# An antibody Fv against barstar from Microlunatus

The surface this antibody Fv covers runs from the target's N-terminal loop, across two helices and an exposed strand, to a set of proline-containing loops. The target is barstar from Microlunatus, a barnase inhibitor.

Target sequence: MSGLRGGVRRVLGPAEEVGALLAEDGWDVGLVPRAGDDAALWDGLTSALALPGWFGRNLDALEEALHDLERPTALVVAAWWAYATARPDRWASLLELLTGRSAEEPPLLVVLAD

Starting design: VH: QVQLVQSGAEVKKPGSSVKVSCKASGGTSNINDISWVRQAPGQGLEWMGWINASADYTNYAQKFQGRVIITADESSNTAYMELNSLKSEDTAVYYCAKRLPAVPESPYFIRSSPDFIWGQGTMVTVSS VL: DIVLTQTPLSLPVSLGDQASISCRSSQSLLHSNGNTYLHWYLQKPGQSPKLLIYKVSNRLSGVPDRFSGSGSGTDFTLKISRVEAEDLGVYFCSQNLRGSWYTFGAGTKLELK

The predicted pose of the binder on its target:
Amino acid sequence: MSGLRGGVRRVLGPAEEVGALLAEDGWDVGLVPRAGDDAALWDGLTSALALPGWFGRNLDALEEALHDLERPTALVVAAWWAYATARPDRWASLLELLTGRSAEEPPLLVVLAD
Amino acid sequence: QVQLVQSGAEVKKPGSSVKVSCKASGGTSNINDISWVRQAPGQGLEWMGWINASADYTNYAQKFQGRVIITADESSNTAYMELNSLKSEDTAVYYCAKRLPAVPESPYFIRSSPDFIWGQGTMVTVSS
Amino acid sequence: DIVLTQTPLSLPVSLGDQASISCRSSQSLLHSNGNTYLHWYLQKPGQSPKLLIYKVSNRLSGVPDRFSGSGSGTDFTLKISRVEAEDLGVYFCSQNLRGSWYTFGAGTKLELK
């Protein structure tokens, strides 16, 4: 995908296929699987961002971890609406944090996939 | 099959600059993710830097910071490496390299492939 | 930058010998995802480098089983159980712990005595 910078985008394609295309273009790609509750969301984020075992699993800890990214990173959130529907206030806070970080360097691209 | 074709050999004087081109051809290949590596005669490989044109991001090895400029021109499907303030120690073959497609390593992440398609190399000789 | 130190720099052998090449990293190549991002390449005279082994011990398709890689953290070894003429050339270790950023060892020249 030529000309992409960081940001937040919604796509209709499968998360794994979108992720593979981004990896081909040199992005480090994290895949967050469908999450229906907080535990699944934090498991997914921890694994997708390869966060250490001492990661605090909260928004402040996530913000600090995202600040420490050293390369262009794409975070592809599969079935994003599942968590957004289950926990709308928490989703809104997460999305605000991700949107803020996506404007910084190195680029973070957040892809909301179905 | 994708091929990377580089510009021809160059002979340069100390203090000048060189700009090596790397054109991707064959199939649907692009220049969005290109690394530049050099190899002095009889020496090992030296990573110079990398461009991610998709992210509008470049990263240079510390040794070359300030002397190297890596760019891409999507309309011509060509990447460029410019090395300034040339010295005799810069005599080397300069390669461009593109990663082969990545595969998923787990359900959680995809990493760049360690396998590359390499250009044929461009000999740059710096002599008085 | 992560520095990779290879030893030996030159390895004279007879055909049929076992060969062992060491690569030491200035910092651990173990990623928090559990993978170790250390790779081995062979460059034959007049050719570009070719990947042999990725992530320490995984042979690329078509690479003979006489090649094996091992190690963890900062210390890695490439072994060739019985050297053949086609194995001669320069071996490099390489790392991409940070994804798209690579460094290379200085190389080990495998050559006939």

Every structure and binding effect described here is computed, not measured. Binder residues carry the prefix H: (heavy chain) or L: (light chain), and target residues carry none. Numbering is sequential along each chain. Each variant is built on the working design, the best so far, and compared with it.

## CDR-H2 and the surrounding loops

The first substitution is H:S54N. The serine packs on Asp25 and Trp27 and hydrogen-bonds to Trp27 and the backbones of Met1 and Leu4. Predicted binding after H:S54N is about the same, so serine stays. Asparagine keeps the Leu4 and Trp27 bonds, suggesting that another small polar residue can serve. Elsewhere, H:Ser112 gains a bond to Arg71, while L:Arg98 loses its salt bridge with Glu70.

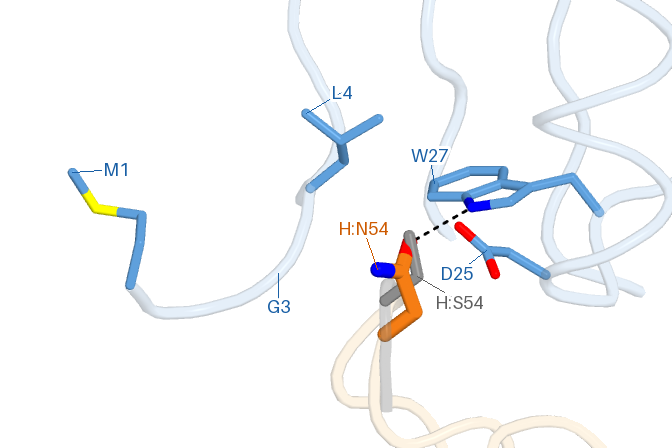
H:S54N near Met1, Leu4, Asp25 and Trp27, with the old side chain gray, the new one orange and target residues blue. Only one of the repeated predictions is pictured each time, with dashes for its possible hydrogen bonds; the text goes by what most predictions agree on, which may be fewer bonds.

The next variant combines H:N52R and H:I110F. H:Asn52 hydrogen-bonds to the backbone of Asp25 and Gly26, while H:Ile110 in CDR-H3 packs on Gly19, Ala23 and Val29 and pairs with the Val29 backbone. Following these substitutions, predicted binding is greatly reduced. No reliable complex emerges. Either larger side chain could crowd its site, but their effects cannot be separated.

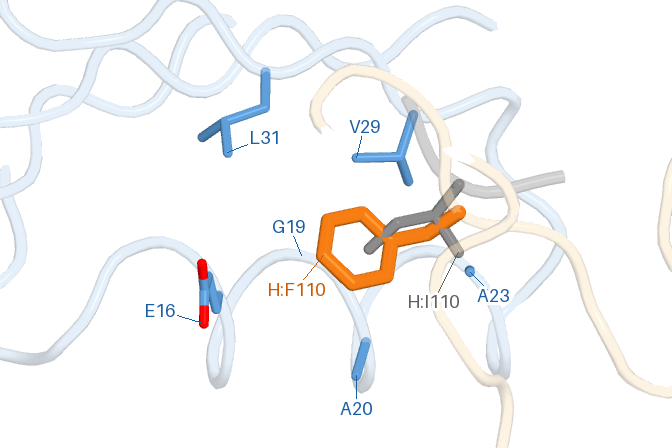
H:I110F beside Gly19, Ala23 and Val29.

H:D33Y and L:S32N alter the first CDR of each chain. The aspartate rests against Asp25 and Gly26, and the serine hydrogen-bonds to the Ala50 backbone. With this pair, the modelled association deteriorates sharply. The Fv's placement becomes uncertain, and either substitution could be responsible.

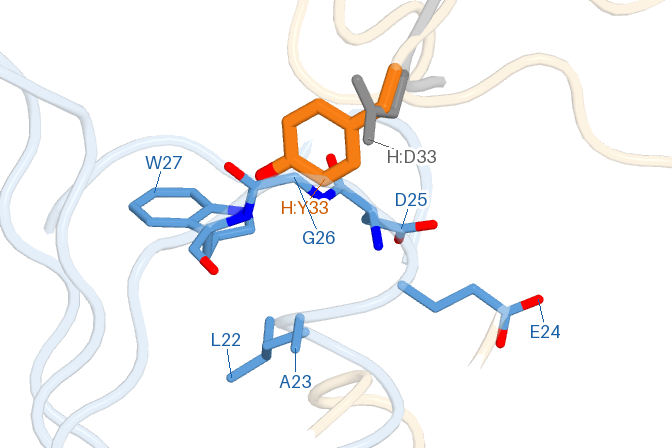
H:D33Y, overlaid on the earlier pose, near Asp25 and Gly26.

H:W50F and H:Y108F exchange two aromatic residues. H:Trp50 covers Gly26 and Pro72, while H:Tyr108 packs on Pro33 and Ser47 and forms a backbone hydrogen bond with Leu31. Set against the working design, the variant is predicted to bind far worse. Its pose is unresolved. The smaller ring at H:50, the missing hydroxyl at H:108, or both may matter.

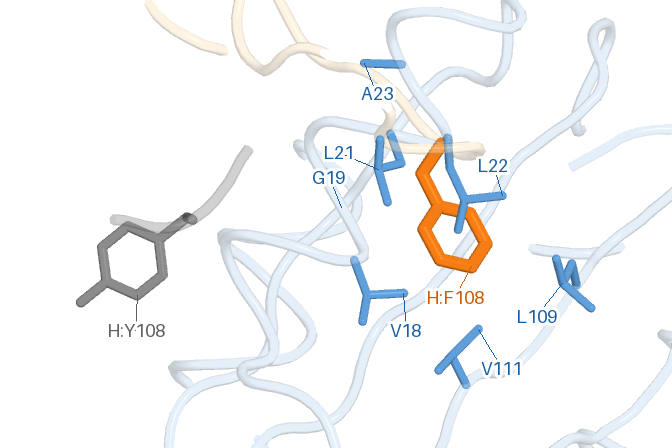
H:Y108F, overlaid on the earlier pose, with Val18, Leu22 and Ala23.

H:Y57F removes the hydroxyl from a CDR-H2 ring that lies against Pro72, Pro106 and Pro107. The prediction is that this greatly reduces binding. No dependable pose is found. Phenylalanine can also pack on prolines, so the hydroxyl seems to contribute something those contacts do not reveal.

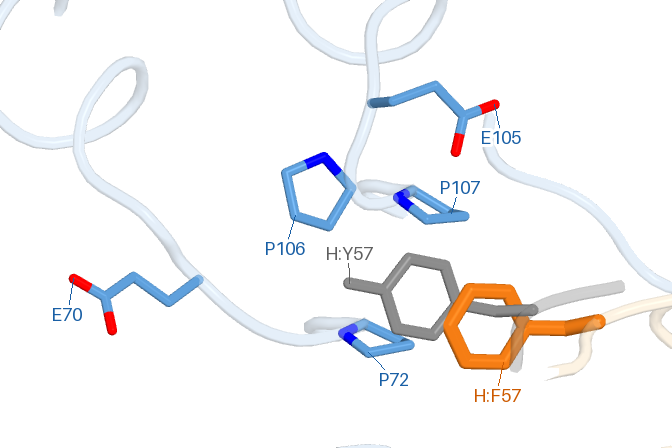
H:Y57F, overlaid on the earlier pose, beside Pro72, Pro106 and Pro107.

## CDR-L3

L:S100R replaces a serine that only grazes Gly26 and Arg71. Against the target, this variant is predicted to perform far worse than the working design. The complex cannot be modelled with confidence. A long, positive side chain may lack room here or be repelled by Arg71.

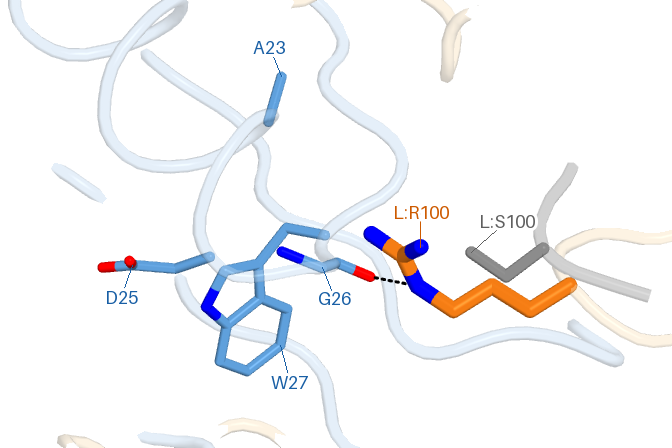
L:S100R near Asp25, Gly26 and Trp27.

L:N96D introduces a negative charge at a position with no consistent target contact. Predicted binding after L:N96D is stronger, and the variant becomes the working design. The aspartate makes no steady contact either, but H:Tyr57 now reaches Glu105 and H:Phe109 packs on Ala50. The benefit is probably indirect, perhaps through loop conformation or attraction to Arg71 at a distance.

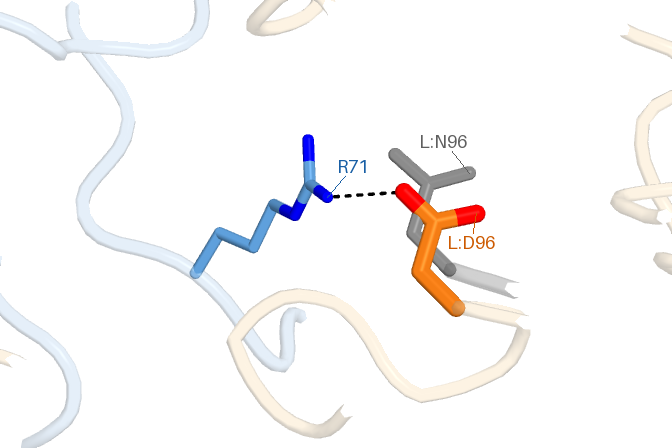
L:N96D and Arg71, with the previous binder overlaid on the new pose.

## The heavy-chain loops and CDR-L1

H:Y108V removes the ring that packs on Pro33 and Ser47, at the residue paired with the Leu31 backbone. Following H:Y108V, predicted binding is much reduced. No convincing pose remains. Valine could still form the backbone bond, so the tyrosine side chain itself appears important.

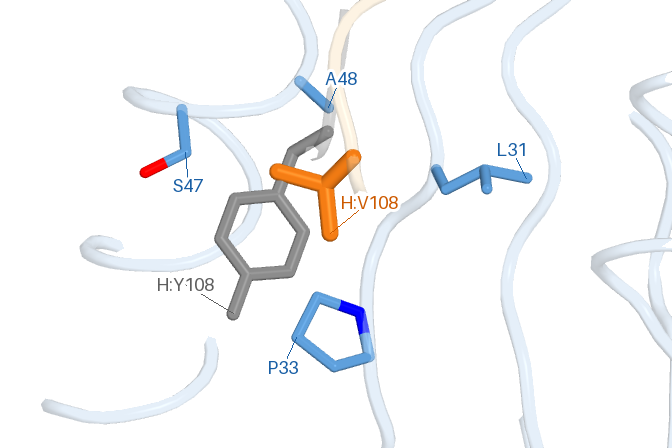
H:Y108V beside Leu31, Pro33 and Ser47.

H:Y57F is now tested alongside the retained L:Asp96, where the tyrosine touches Glu105 as well as the three prolines. With H:Y57F, the modelled association deteriorates severely. Phenylalanine keeps the proline contacts but loses Glu105, and H:Asn32 loses a hydrogen bond to Asp25. Proline packing alone appears insufficient, again implicating the hydroxyl.

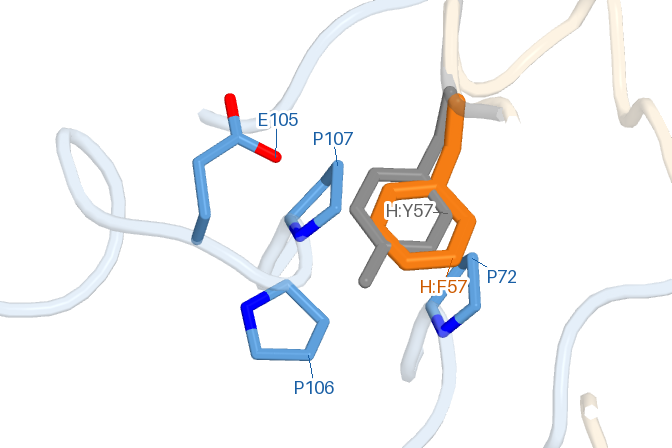
H:Y57F beside Pro72, Glu105, Pro106 and Pro107.

H:S54F puts a ring in place of the serine, which in this model packs on Asp25 and hydrogen-bonds to Trp27. Compared with the working design, the variant is predicted to bind worse. Phenylalanine packs on Leu4 and Asp25 and bonds to the Leu4 backbone, but lacks the Trp27 bond that asparagine preserves. Extra nonpolar contact apparently does not replace a polar group here.

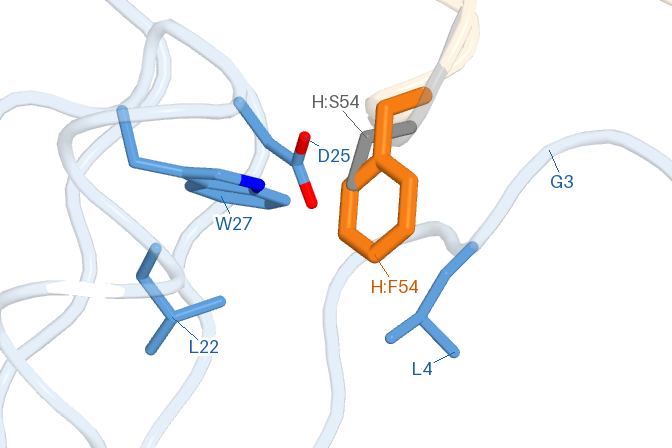
H:S54F among Leu4, Asp25 and Trp27.

H:S54T changes the same serine, this time together with L:S32M, whose original serine just brushes Pro52. The prediction is that the pair enhances binding, and both substitutions are carried forward. Threonine keeps the Trp27 bond, packs on Met1 and Asp25, and makes backbone bonds with Leu4 and Arg5. Methionine lightly touches Ala50 and Pro52. Threonine's hydroxyl and added methyl offer a plausible explanation, but neither substitution is tested alone.

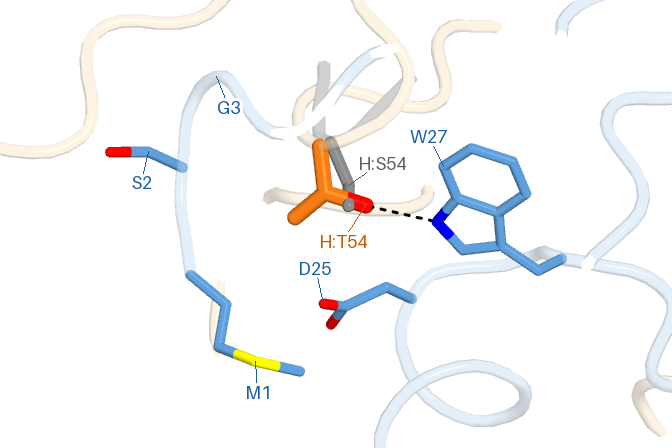
H:S54T among Met1, Ser2, Asp25 and Trp27.

H:I110M replaces a branched side chain that now packs on Ala23, at the residue paired with the Val29 backbone. This variant is predicted to outperform the working design and takes its place. Methionine keeps both interactions and adds packing on Val29. Elsewhere, H:Asp33 trades its Asp25 and Gly26 contacts for a salt bridge with Arg71. A flexible chain may settle between helix and strand more easily than isoleucine or the rigid phenylalanine tried earlier in a pair.

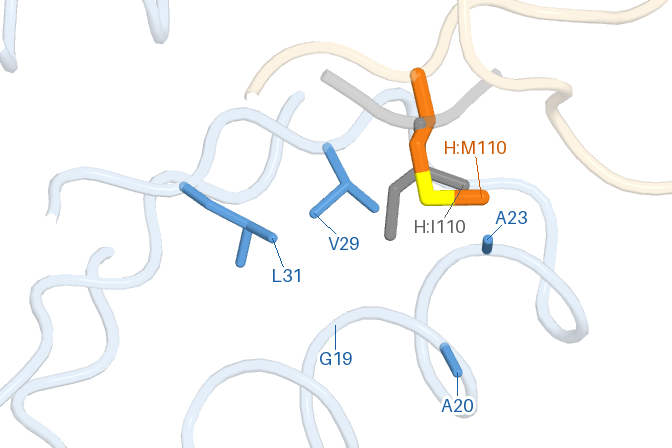
H:I110M beside Gly19, Ala23 and Val29.

## The surface around Glu70 and Pro72

L:R98M removes the charge from a CDR-L3 residue that packs on Glu70. Predicted binding after L:R98M is far weaker. The Fv shifts, methionine contacts Arg71 instead, and the H:Asp33 salt bridge disappears, along with the H:Asn32 contacts to Glu24 and Asp25. Arginine may help position the binder beside the acidic Glu70, even without a persistent salt bridge.

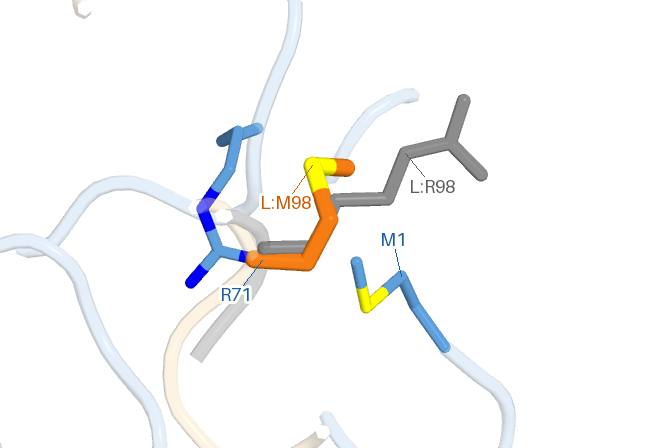
L:R98M near Met1 and Arg71, with the previous binder overlaid on the new pose.

H:Y57F is next paired with L:S100H. The tyrosine contacts Glu105 and the three prolines, and the serine now hydrogen-bonds to the Glu70 backbone. Following these substitutions, predicted binding is greatly reduced. The pose is again uncertain. H:Y57F is damaging alone, so the histidine's effect remains unknown.

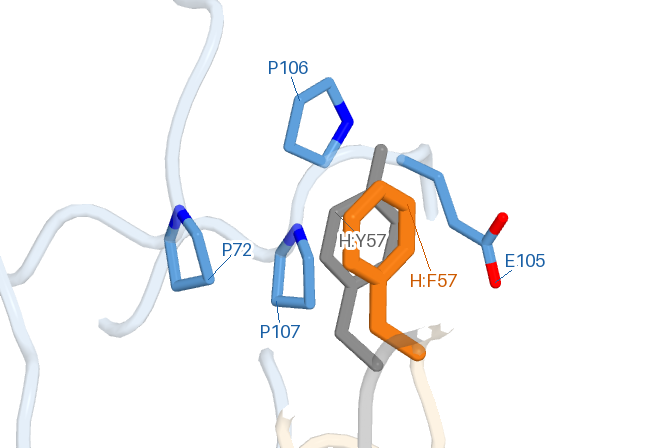
H:Y57F, overlaid on the earlier pose, near Pro72, Glu105, Pro106 and Pro107.

## The whole interface

The best design carries H:S54T, H:I110M, L:S32M and L:N96D. It has a confidently modelled interface and is predicted to bind far better than the starting design.

Final design: VH: QVQLVQSGAEVKKPGSSVKVSCKASGGTSNINDISWVRQAPGQGLEWMGWINATADYTNYAQKFQGRVIITADESSNTAYMELNSLKSEDTAVYYCAKRLPAVPESPYFMRSSPDFIWGQGTMVTVSS VL: DIVLTQTPLSLPVSLGDQASISCRSSQSLLHMNGNTYLHWYLQKPGQSPKLLIYKVSNRLSGVPDRFSGSGSGTDFTLKISRVEAEDLGVYFCSQDLRGSWYTFGAGTKLELK

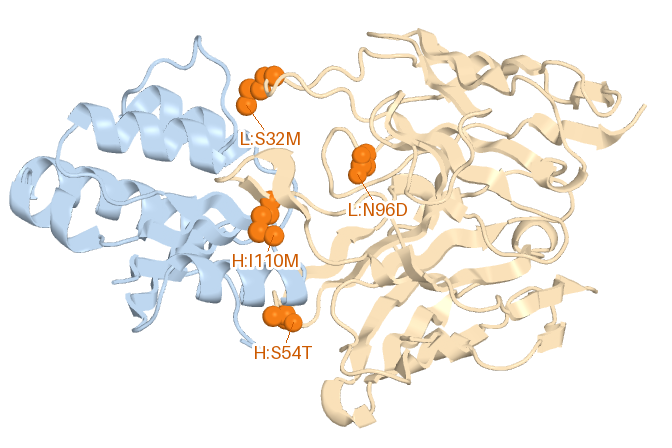
The final complex, with the target pale blue, the binder pale orange and the substituted side chains as orange spheres.

The predictions favor a CDR-H3 that pairs with the target's strand at Val29 and Leu31, with tyrosine at H:108 and flexible, hydrophobic methionine at H:110. They also favor tyrosine at H:57 against the prolines and Glu105, arginine at L:98 beside Glu70, and aspartate at L:96, away from direct contact.

Near Asp25, they favor a small polar residue at H:54. Threonine there succeeds in combination with L:Met32, which finally packs on Pro52 and Trp54. H:Asp33, H:Trp50 and H:Asn52 are prudent to keep, although each is tested only within a pair.

The choices to avoid, on these predictions, are phenylalanine at H:54 or H:57, valine at H:108, methionine at L:98 and arginine in place of the small serine at L:100.